The target is uroporphyrinogen-III synthase from Roseovarius.

Target sequence: MLPTILIIRPEEAAIRFEQELIARFGADLRILRAPAMRMEFLSPQVKWVSINTLVFTSHVAVQAFAALTDDRAFACYAVGSTTATAARAIGLDPVDCKGDAAELVKVLLAARPQLPALYLRGEHVSEDIAAKLDQSGITVQSAIVYRQHAKRLTSEAKDLLQSANPVIVPLMSARSSRLLFDQANPAAQIYPVAISNKVAATVPEAYSAQLRTALKPNLQAVLDEVAKQIRDVKRLEGL

Starting minibinder sequence: MRRDFSSYTDEELFAIAQALKENPSLSSQVDPELIGDLEAILYELEQRRKRAGYRDPALLALFFFFFNVLNDLTGGDDDDD

The two are predicted to dock like this:
Amino acid sequence: MLPTILIIRPEEAAIRFEQELIARFGADLRILRAPAMRMEFLSPQVKWVSINTLVFTSHVAVQAFAALTDDRAFACYAVGSTTATAARAIGLDPVDCKGDAAELVKVLLAARPQLPALYLRGEHVSEDIAAKLDQSGITVQSAIVYRQHAKRLTSEAKDLLQSANPVIVPLMSARSSRLLFDQANPAAQIYPVAISNKVAATVPEAYSAQLRTALKPNLQAVLDEVAKQIRDVKRLEGL
Amino acid sequence: MRRDFSSYTDEELFAIAQALKENPSLSSQVDPELIGDLEAILYELEQRRKRAGYRDPALLALFFFFFNVLNDLTGGDDDDD
């Protein structure tokens, strides 16, 4: 059986990713789009004048913040480079913690920033840094400024994942991976391609033997591993 | 070398954004200069936003549109970080 590539990215990114697949592998490849989530920006009420420090773990939260206020007189901490770049571009002066949530917590504890601090976050986070900071004596307020709505897979994608068809799934985020595997039939023949080790860690153990992880967290490195999955599936299927 | 978009009007940059929004397939890698152009557009928009004191909502929206397109092409979706 020829493999199907299932794209679970948000709609606009999924369309762009499909075009990259077609450009690389040709138009004969079977591709199905079934976004696992959609994004919604939120407008919580915040007393900005009472906040001295901002904390961001996602560039999406920075974008949401920029729409909520023109105020820029804050100390600012960003978990990593993508988030820091977004924050700088909107006129903040972020400390780039160059890491993950654990490193961000360490930086905040060492810096002892001017309080109150506000953690601008999505509705779902892999790690609640406010709880960790509170345990260390730093009380950080939270504002949920965006929501990633879980989407049920389309009927076509559900049928595909209940079939004997081999399914290659590029996984570009931990949240998307969890949403897929929460909905997938346990018997589905999934050949996952993770963009990073962080995303790879979300893949169920049952799929560890066929999991491939990109050598670099970028589109080209993901496509290189997709190419290998296509060849491996074709060989296993006698094609 | 980065291309220079300083001579493009805001309306011309908006038109590029609208073309990409209406035709997402135009951002495919069949145009190998697209990554460089997006980086140059983002640089120019950052300069314009600085000159506007970061108070122009249209420039902000335009910046994040191109930022998200570039991020989609050169990395993955941001996780929950």
């Amino acid at each position: 059986m020829l493999p199907t590539i299932l794209i679970i990215r948000p709609e606009e990114a999924a369309i762009r990713f499909e075009q990259e697949l077609i450009a690389r592998f040709g138009a004969d490849l079977r591709i199905l789009r079934a976004p696992a989530m959609r994004m919604e920006f939120l407008s919580p009420q915040v007393k900005w004048v009472s906040i001295n420090t901002l904390v961001f773990t996602s560039h999406v939260a920075v974008q949401a913040f920029a729409a909520l206020t023109d105020d820029r007189a804050f100390a600012c901490y960003a978990v990593g480079s993508t988030t820091a770049t977004a924050a700088r571009a909107i006129g903040l002066d972020p400390v780039d913690c160059k890491g993950d949530a654990a490193e961000l917590v360490k930086v905040l504890l060492a810096a002892r920033p001017q309080l109150p601090a506000l953690y601008l976050r999505g509705e779902h986070v892999s790690e609640d840094i406010a709880a960790k900071l509170d345990q260390s004596g730093i009380t950080v307020q939270s504002a949920i400024v965006y929501r990633q709505h879980a989407k049920r897979l389309t009927s076509e994608a559900k049928d595909l994942l209940q079939s004997a068809n081999p399914v290659i799934v590029p996984l570009m985020s931990a949240r998307s991976s969890r949403l897929l595997f929460d909905q997938a039939n346990p018997a589905a023949q999934i050949y996952p391609v993770a963009i990073s080790n962080k995303v790879a860690a979300t893949v169920p153990e049952a799929y560890s033997a066929q999991l491939r992880t990109a050598l670099k967290p970028n589109l080209q490195a993901v496509l290189d591993e997709v190419a290998k999955q296509i060849r491996d599936v074709k060989r296993l299927e006698g094609l | 070398m980065r291309r220079d978009f300083s001579s493009y009007t805001d309306e011309e940059l908006f038109a590029i954004a609208q073309a990409l929004k209406e035709n997402p397939s135009l951002s495919s890698q069949v145009d190998p200069e697209l990554i460089g152009d997006l980086e140059a557009i983002l640089y120019e928009l950052e300069q314009r936003r600085k000159r506007a004191g970061y108070r122009d909502p249209a420039l902000l929206a335009l910046f994040f549109f191109f930022f998200n397109v570039l991020n989609d092409l050169t990395g993955g979706d941001d996780d929950d970080d």

All structures and binding outcomes described here came from computational prediction, and none was measured experimentally.

## Design 1: F67N

The predicted effect of F67N was negative. Phe67, in the binder's third helix, had rested against target His59, Thr82 and Ala86, and with asparagine there the binder could not be placed reliably. A small polar amide was probably a poor cover for that largely nonpolar patch. The starting sequence remained the working design.

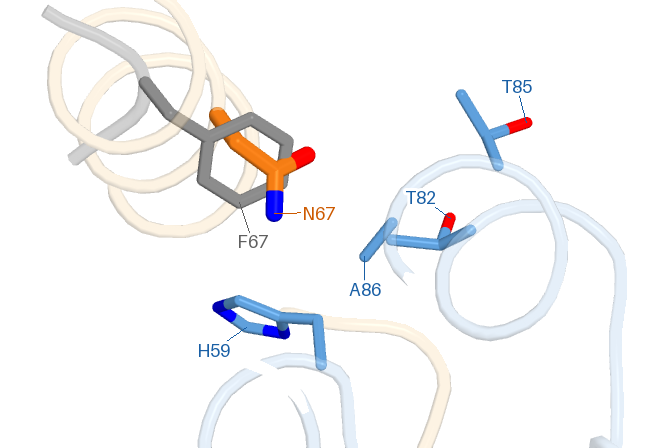
F67N beside target His59, Thr82, Thr85 and Ala86, with the old side chain in gray, the new one in orange and target residues in blue. Here and below, any dashes link polar atoms that lie close in one sampled model; the text follows the consensus of the predictions, so the two can differ.

## Design 2: Y54F, D72G, D79M

Together, Y54F, D72G and D79M were predicted to be tolerated. Binder Phe54 kept the tyrosine's loop contacts with target Ile90 and Gly91. In the third helix, Gly72 gave up the aspartate's salt bridges to target Arg9 and Arg16, making a backbone hydrogen bond to Arg9 instead. In the tail, Asp79 had only grazed target Lys198, whereas methionine lay against Thr57, Ala101 and Glu127. The pose shifted, and gains may have offset losses. The mutations were not kept.

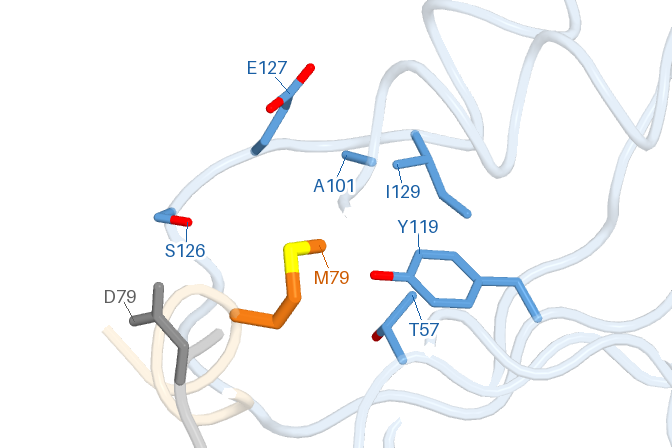
D79M near target Thr57, Ala101 and Glu127, with the old binder superposed on the new pose.

## Design 3: D78Q

D78Q scored about level with the working design. Asp78, in the binder's tail, had hydrogen-bonded to target Ser58 and His59, while glutamine found no lasting partner. Binder Asp72 also lost its salt bridge to target Arg9. The contacts did not explain why these losses cost so little, and Asp78 stayed.

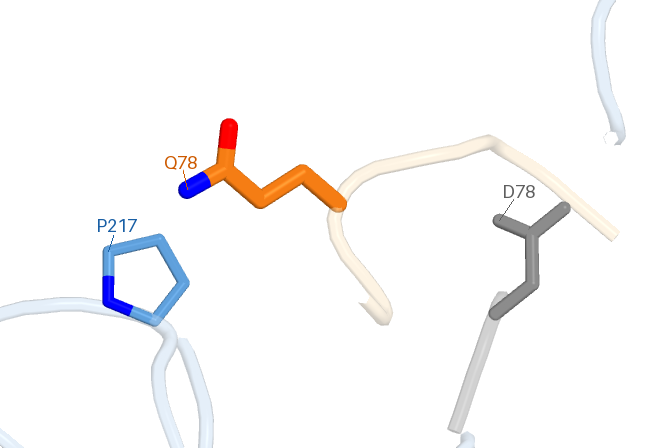
D78Q and target Pro217, with the old binder superposed on the new pose.

## Design 4: P24V, Q29V, Y54I

The combination of P24V, Q29V and Y54I made no real difference in silico. All three lay in binder loops. Pro24 had touched target Ile15 and the Gln29 backbone had hydrogen-bonded to Glu20, but the valines merely brushed Gln19 and Gln220, respectively. Ile54 left target Ile90 and Gly91 for Asp70 and Arg72. In the shifted pose, binder Ser28 found target Arg24 and Gln220, perhaps compensating. Nothing was carried forward.

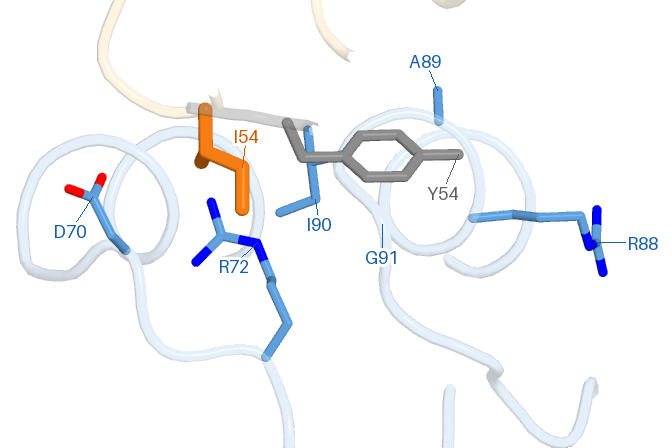
Y54I among target Asp70, Arg72, Ile90 and Gly91.

## Design 5: S28D, Y54H, D81Q

With S28D, Y54H and D81Q, the binder was predicted to bind far worse. Its loop residues Ser28 and Tyr54 had contacted target Gln19 and the Ile90–Gly91 pair, respectively, and its terminal Asp81 had met Thr57. The variant gave no trustworthy pose. Asp28 may have been repelled by target Glu20, or histidine may have been too polar for Ile90, but no single mutation could be blamed. All were discarded.

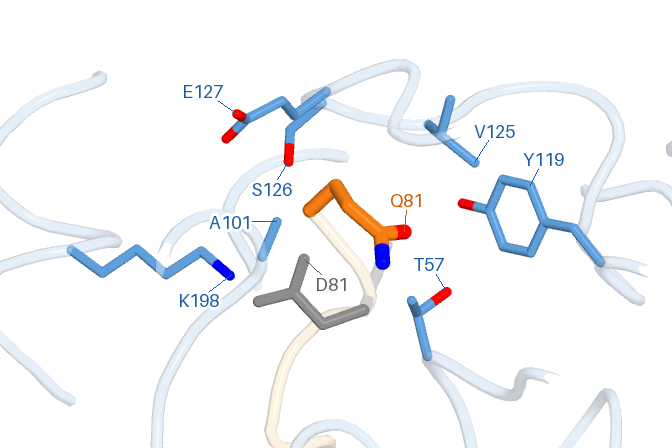
D81Q near target Thr57, Val125 and Ser126, with the variant superposed on the earlier design's pose.

## Design 6: V30F, E46Q, F64W

The design carrying V30F, E46Q and F64W underperformed in silico and was dropped. Binder Val30, in a loop, had made no consistent contact, and Glu46, in the second helix, had touched target Ala89. Phe64, in the third helix, had nestled among target Val62, Gln63, Ala86 and Ile90. Tryptophan might have crowded that site, though with simultaneous changes and an uncertain pose this remained a guess.

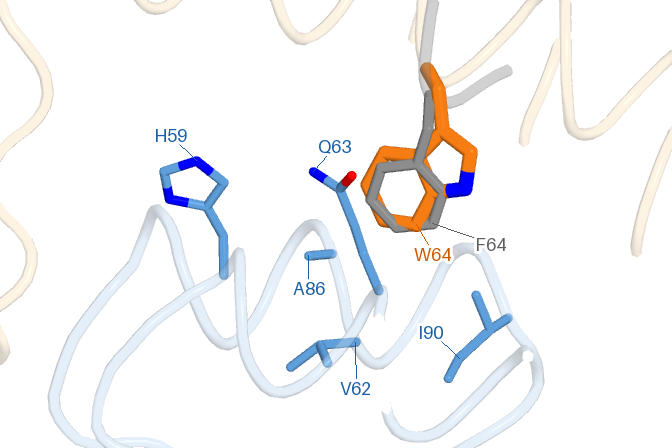
F64W beside target Val62, Gln63, Ala86 and Ile90.

## Design 7: R55Y, F63H, L73M

R55Y, F63H and L73M together scored below the working design. The binder's loop residue Arg55 had only skimmed target Asp70. In the third helix, Leu73 had been loosely near target Glu20 and Leu219, while Phe63 had covered Ala89. No dependable complex emerged. A polar imidazole against an alanine methyl group was one plausible cost, but it was not tested alone. The set was rejected.

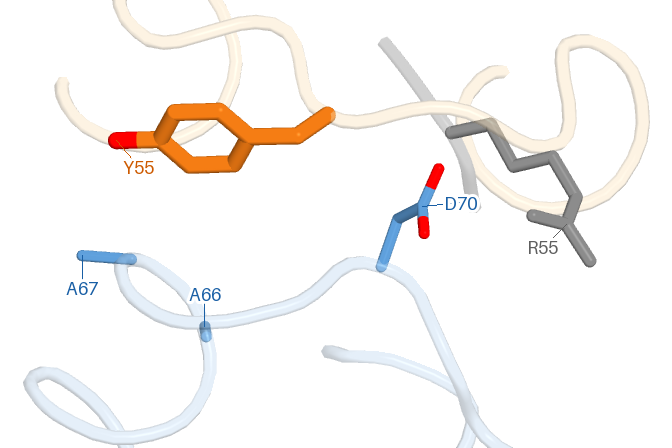
R55Y near target Ala66, Ala67 and Asp70.

## Design 8: Y54L

On its own, Y54L was predicted to be tolerated. Leucine preserved this binder loop's contact with target Ile90 and exchanged Gly91 for Arg72. With the earlier phenylalanine and isoleucine variants, this suggested that a sizeable hydrophobic group sufficed, with no need for the hydroxyl or ring. Tyr54 was retained.

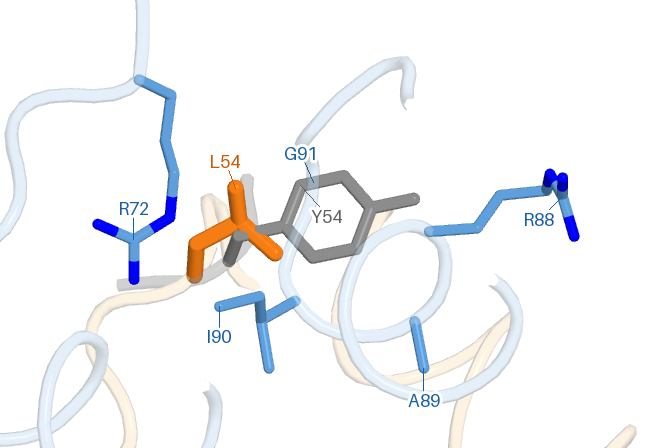
Y54L beside target Arg72, Ile90 and Gly91.

## Design 9: D81Y

The predicted effect of D81Y was neutral. The binder's last residue moved from target Thr57 to Ala101, and binder Asp77 lost its contacts with target Arg9 and Met172. A flexible chain end could probably accommodate the ring without gaining much from it. The mutation was not adopted.

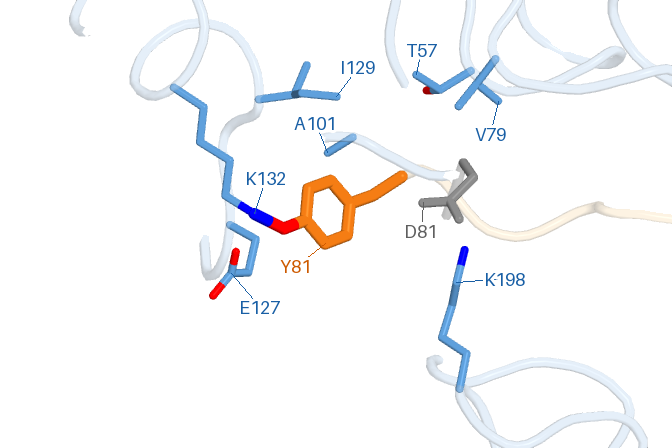
D81Y near target Thr57 and Ala101.

## Design 10: S25E

S25E left predicted binding essentially unchanged. The binder's loop serine had sat against target Gln19, which glutamate hardly reached, so the added charge probably pointed into solvent. Binder Asp77 again lost its salt bridge to target Arg9, suggesting that this pairing mattered little. Ser25 stayed.

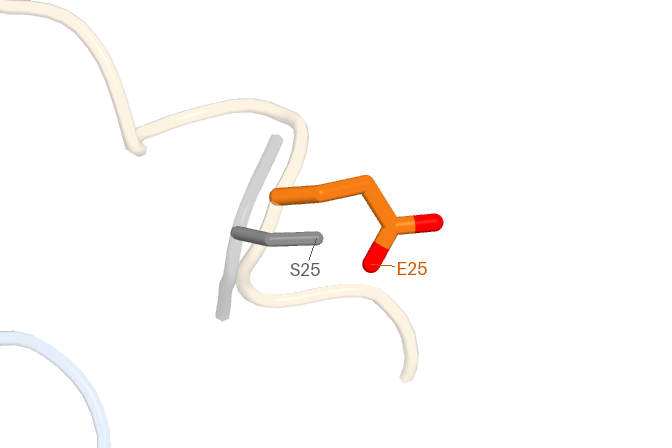
S25E with the old binder superposed on the new pose and no target residue close enough to be drawn.

## Design 11: S27V

S27V scored on a par with the working design and was set aside. In the same binder loop, Ser27 had been only marginally in contact with target Arg16 and Glu20, and valine just grazed Glu20. At this stage the hydroxyl apparently had little to do.

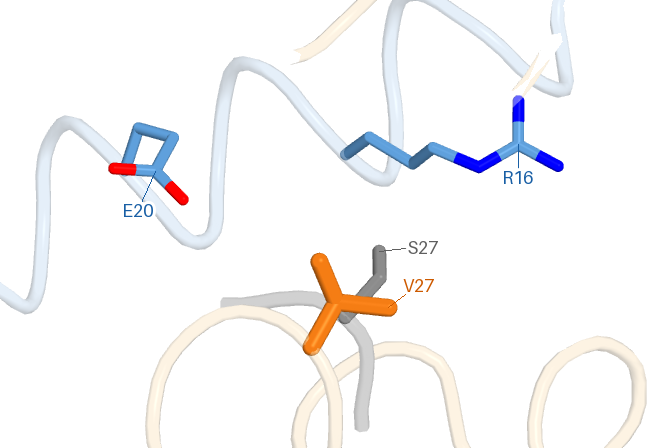
S27V near target Arg16 and Glu20.

## Design 12: E46K

E46K was predicted to be damaging. Binder Glu46 had rested on target Ala89, next to Arg88, and the lysine variant had no convincing placement. Reversing the charge probably turned an attraction to that arginine into repulsion. The glutamine in design 6 would also have removed the attraction, although it came with other mutations. Glu46 was retained.

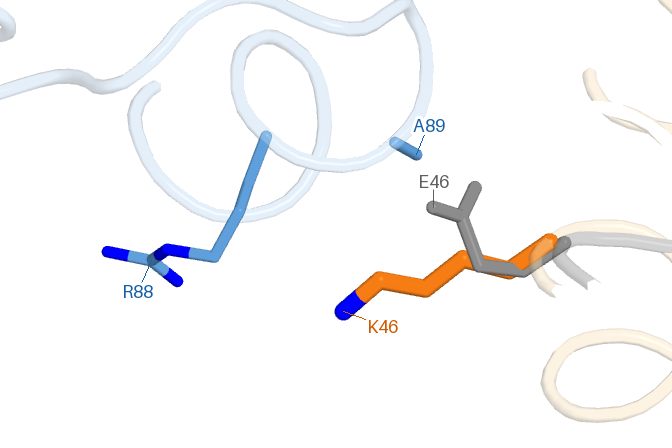
E46K beside target Arg88 and Ala89.

## Design 13: L73Y

L73Y outperformed the working design in silico by a wide margin. Where the third-helix leucine had scarcely reached target Glu20 and Leu219, tyrosine lay against both and against Arg16, and its backbone hydrogen-bonded to that of Leu219. A broad ring with a polar tip plausibly suited this mix of charged and aliphatic side chains, in a way that leucine, or the methionine of design 7, could not.

The binder's nearby loop also rearranged. Ser27 and Ser28 formed hydrogen bonds to target Glu20, while the Gln29 backbone released it and Pro24 left target Ile15. This became the working design.

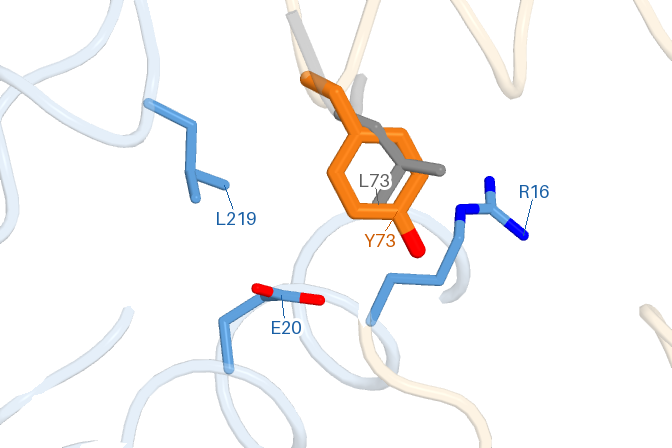
L73Y among target Arg16, Glu20 and Leu219.

## Design 14: P24A

Added to the Tyr73 design, P24A had a strongly negative predicted effect. The backbone of binder Pro24 had hydrogen-bonded to target Gln19, but alanine held no stable contact. The pose moved, and binder Ser27 and Ser28 lost their bonds to target Glu20. Alanine has the same backbone carbonyl, so the likelier loss was proline's rigidity. Valine had been tolerated here in design 4, but alongside other mutations and before Tyr73 rearranged the loop. Pro24 was kept.

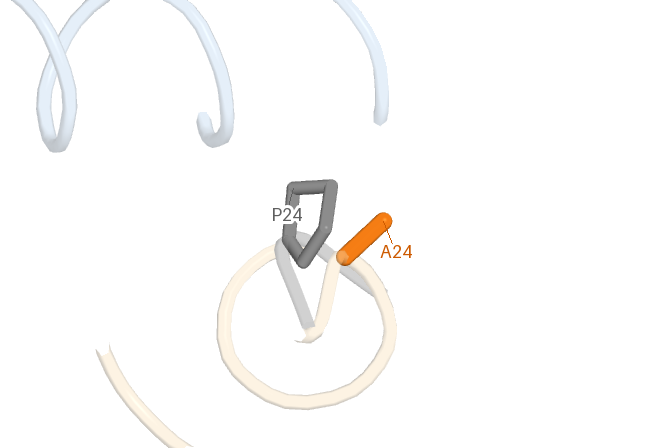
P24A with the old binder superposed on the new pose and no target residue within drawing range.

## Design 15: S28A, R49I, F67L

Combining S28A, R49I and F67L was predicted to be advantageous over the Tyr73 design. Binder Ala28 surrendered the serine's hydrogen bonds to target Glu20 and Gln220 and only brushed Ala23. In the second helix, Ile49 lost the arginine's hydrogen bond to the target Ala89 backbone, but also removed a positive charge close to target Arg72. Leu67 kept the phenylalanine's contacts with target His59 and Ala86 and added Thr82, staying hydrophobic where asparagine had not.

The pose shifted, bringing binder Pro24 against target Arg16, Ser25 against Gln19 and Leu60 against Ile90. Reduced repulsion and a closer fit could both have helped, but the credit could not be divided. All three mutations were kept.

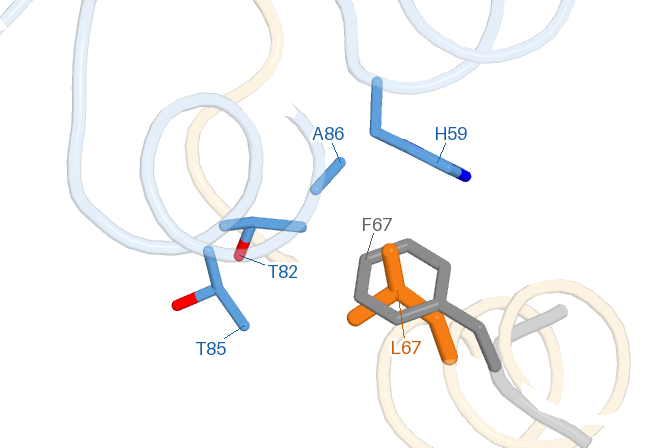
F67L beside target His59, Thr82, Thr85 and Ala86.

## The best design and what the predictions favored

Design 15 was the best overall. It carried S28A, R49I, F67L and L73Y, had a confidently modelled interface, and was predicted to bind far better than the starting sequence.

Final sequence: MRRDFSSYTDEELFAIAQALKENPSLSAQVDPELIGDLEAILYELEQRIKRAGYRDPALLALFFFFLNVLNDYTGGDDDDD

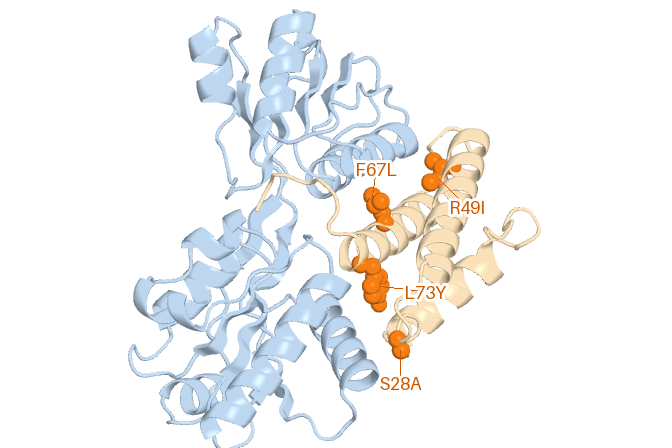
The final complex, with the target in pale blue, the binder in pale orange and side chains that differ from the start as orange spheres.

The predictions favored a hydrophobic face on the binder's third helix, with Leu60, Phe63, Phe64 and Leu67 covering the target surface from His59 and Val62 across to Ala86, Ala89 and Ile90. Binder position 54 extended that face and accepted aromatic or aliphatic side chains. The clearest single gain was tyrosine at 73, against target Arg16, Glu20 and Leu219, accompanied by a loop with proline at 24 and Ser27 bonding to target Glu20.

Acidic binder residues matched the target's arginines, Glu46 pairing with Arg88 and Asp72 with Arg9 and Arg16, although Asp72 could be replaced in one combination. The aspartate tail hydrogen-bonded around target Thr57, Ser58 and Ser81, yet earlier single changes at 78 and 81 had been neutral. The predictions argued against a small polar residue at 67, a positive charge at 46 and possibly 49, and alanine at 24 once Tyr73 was in place.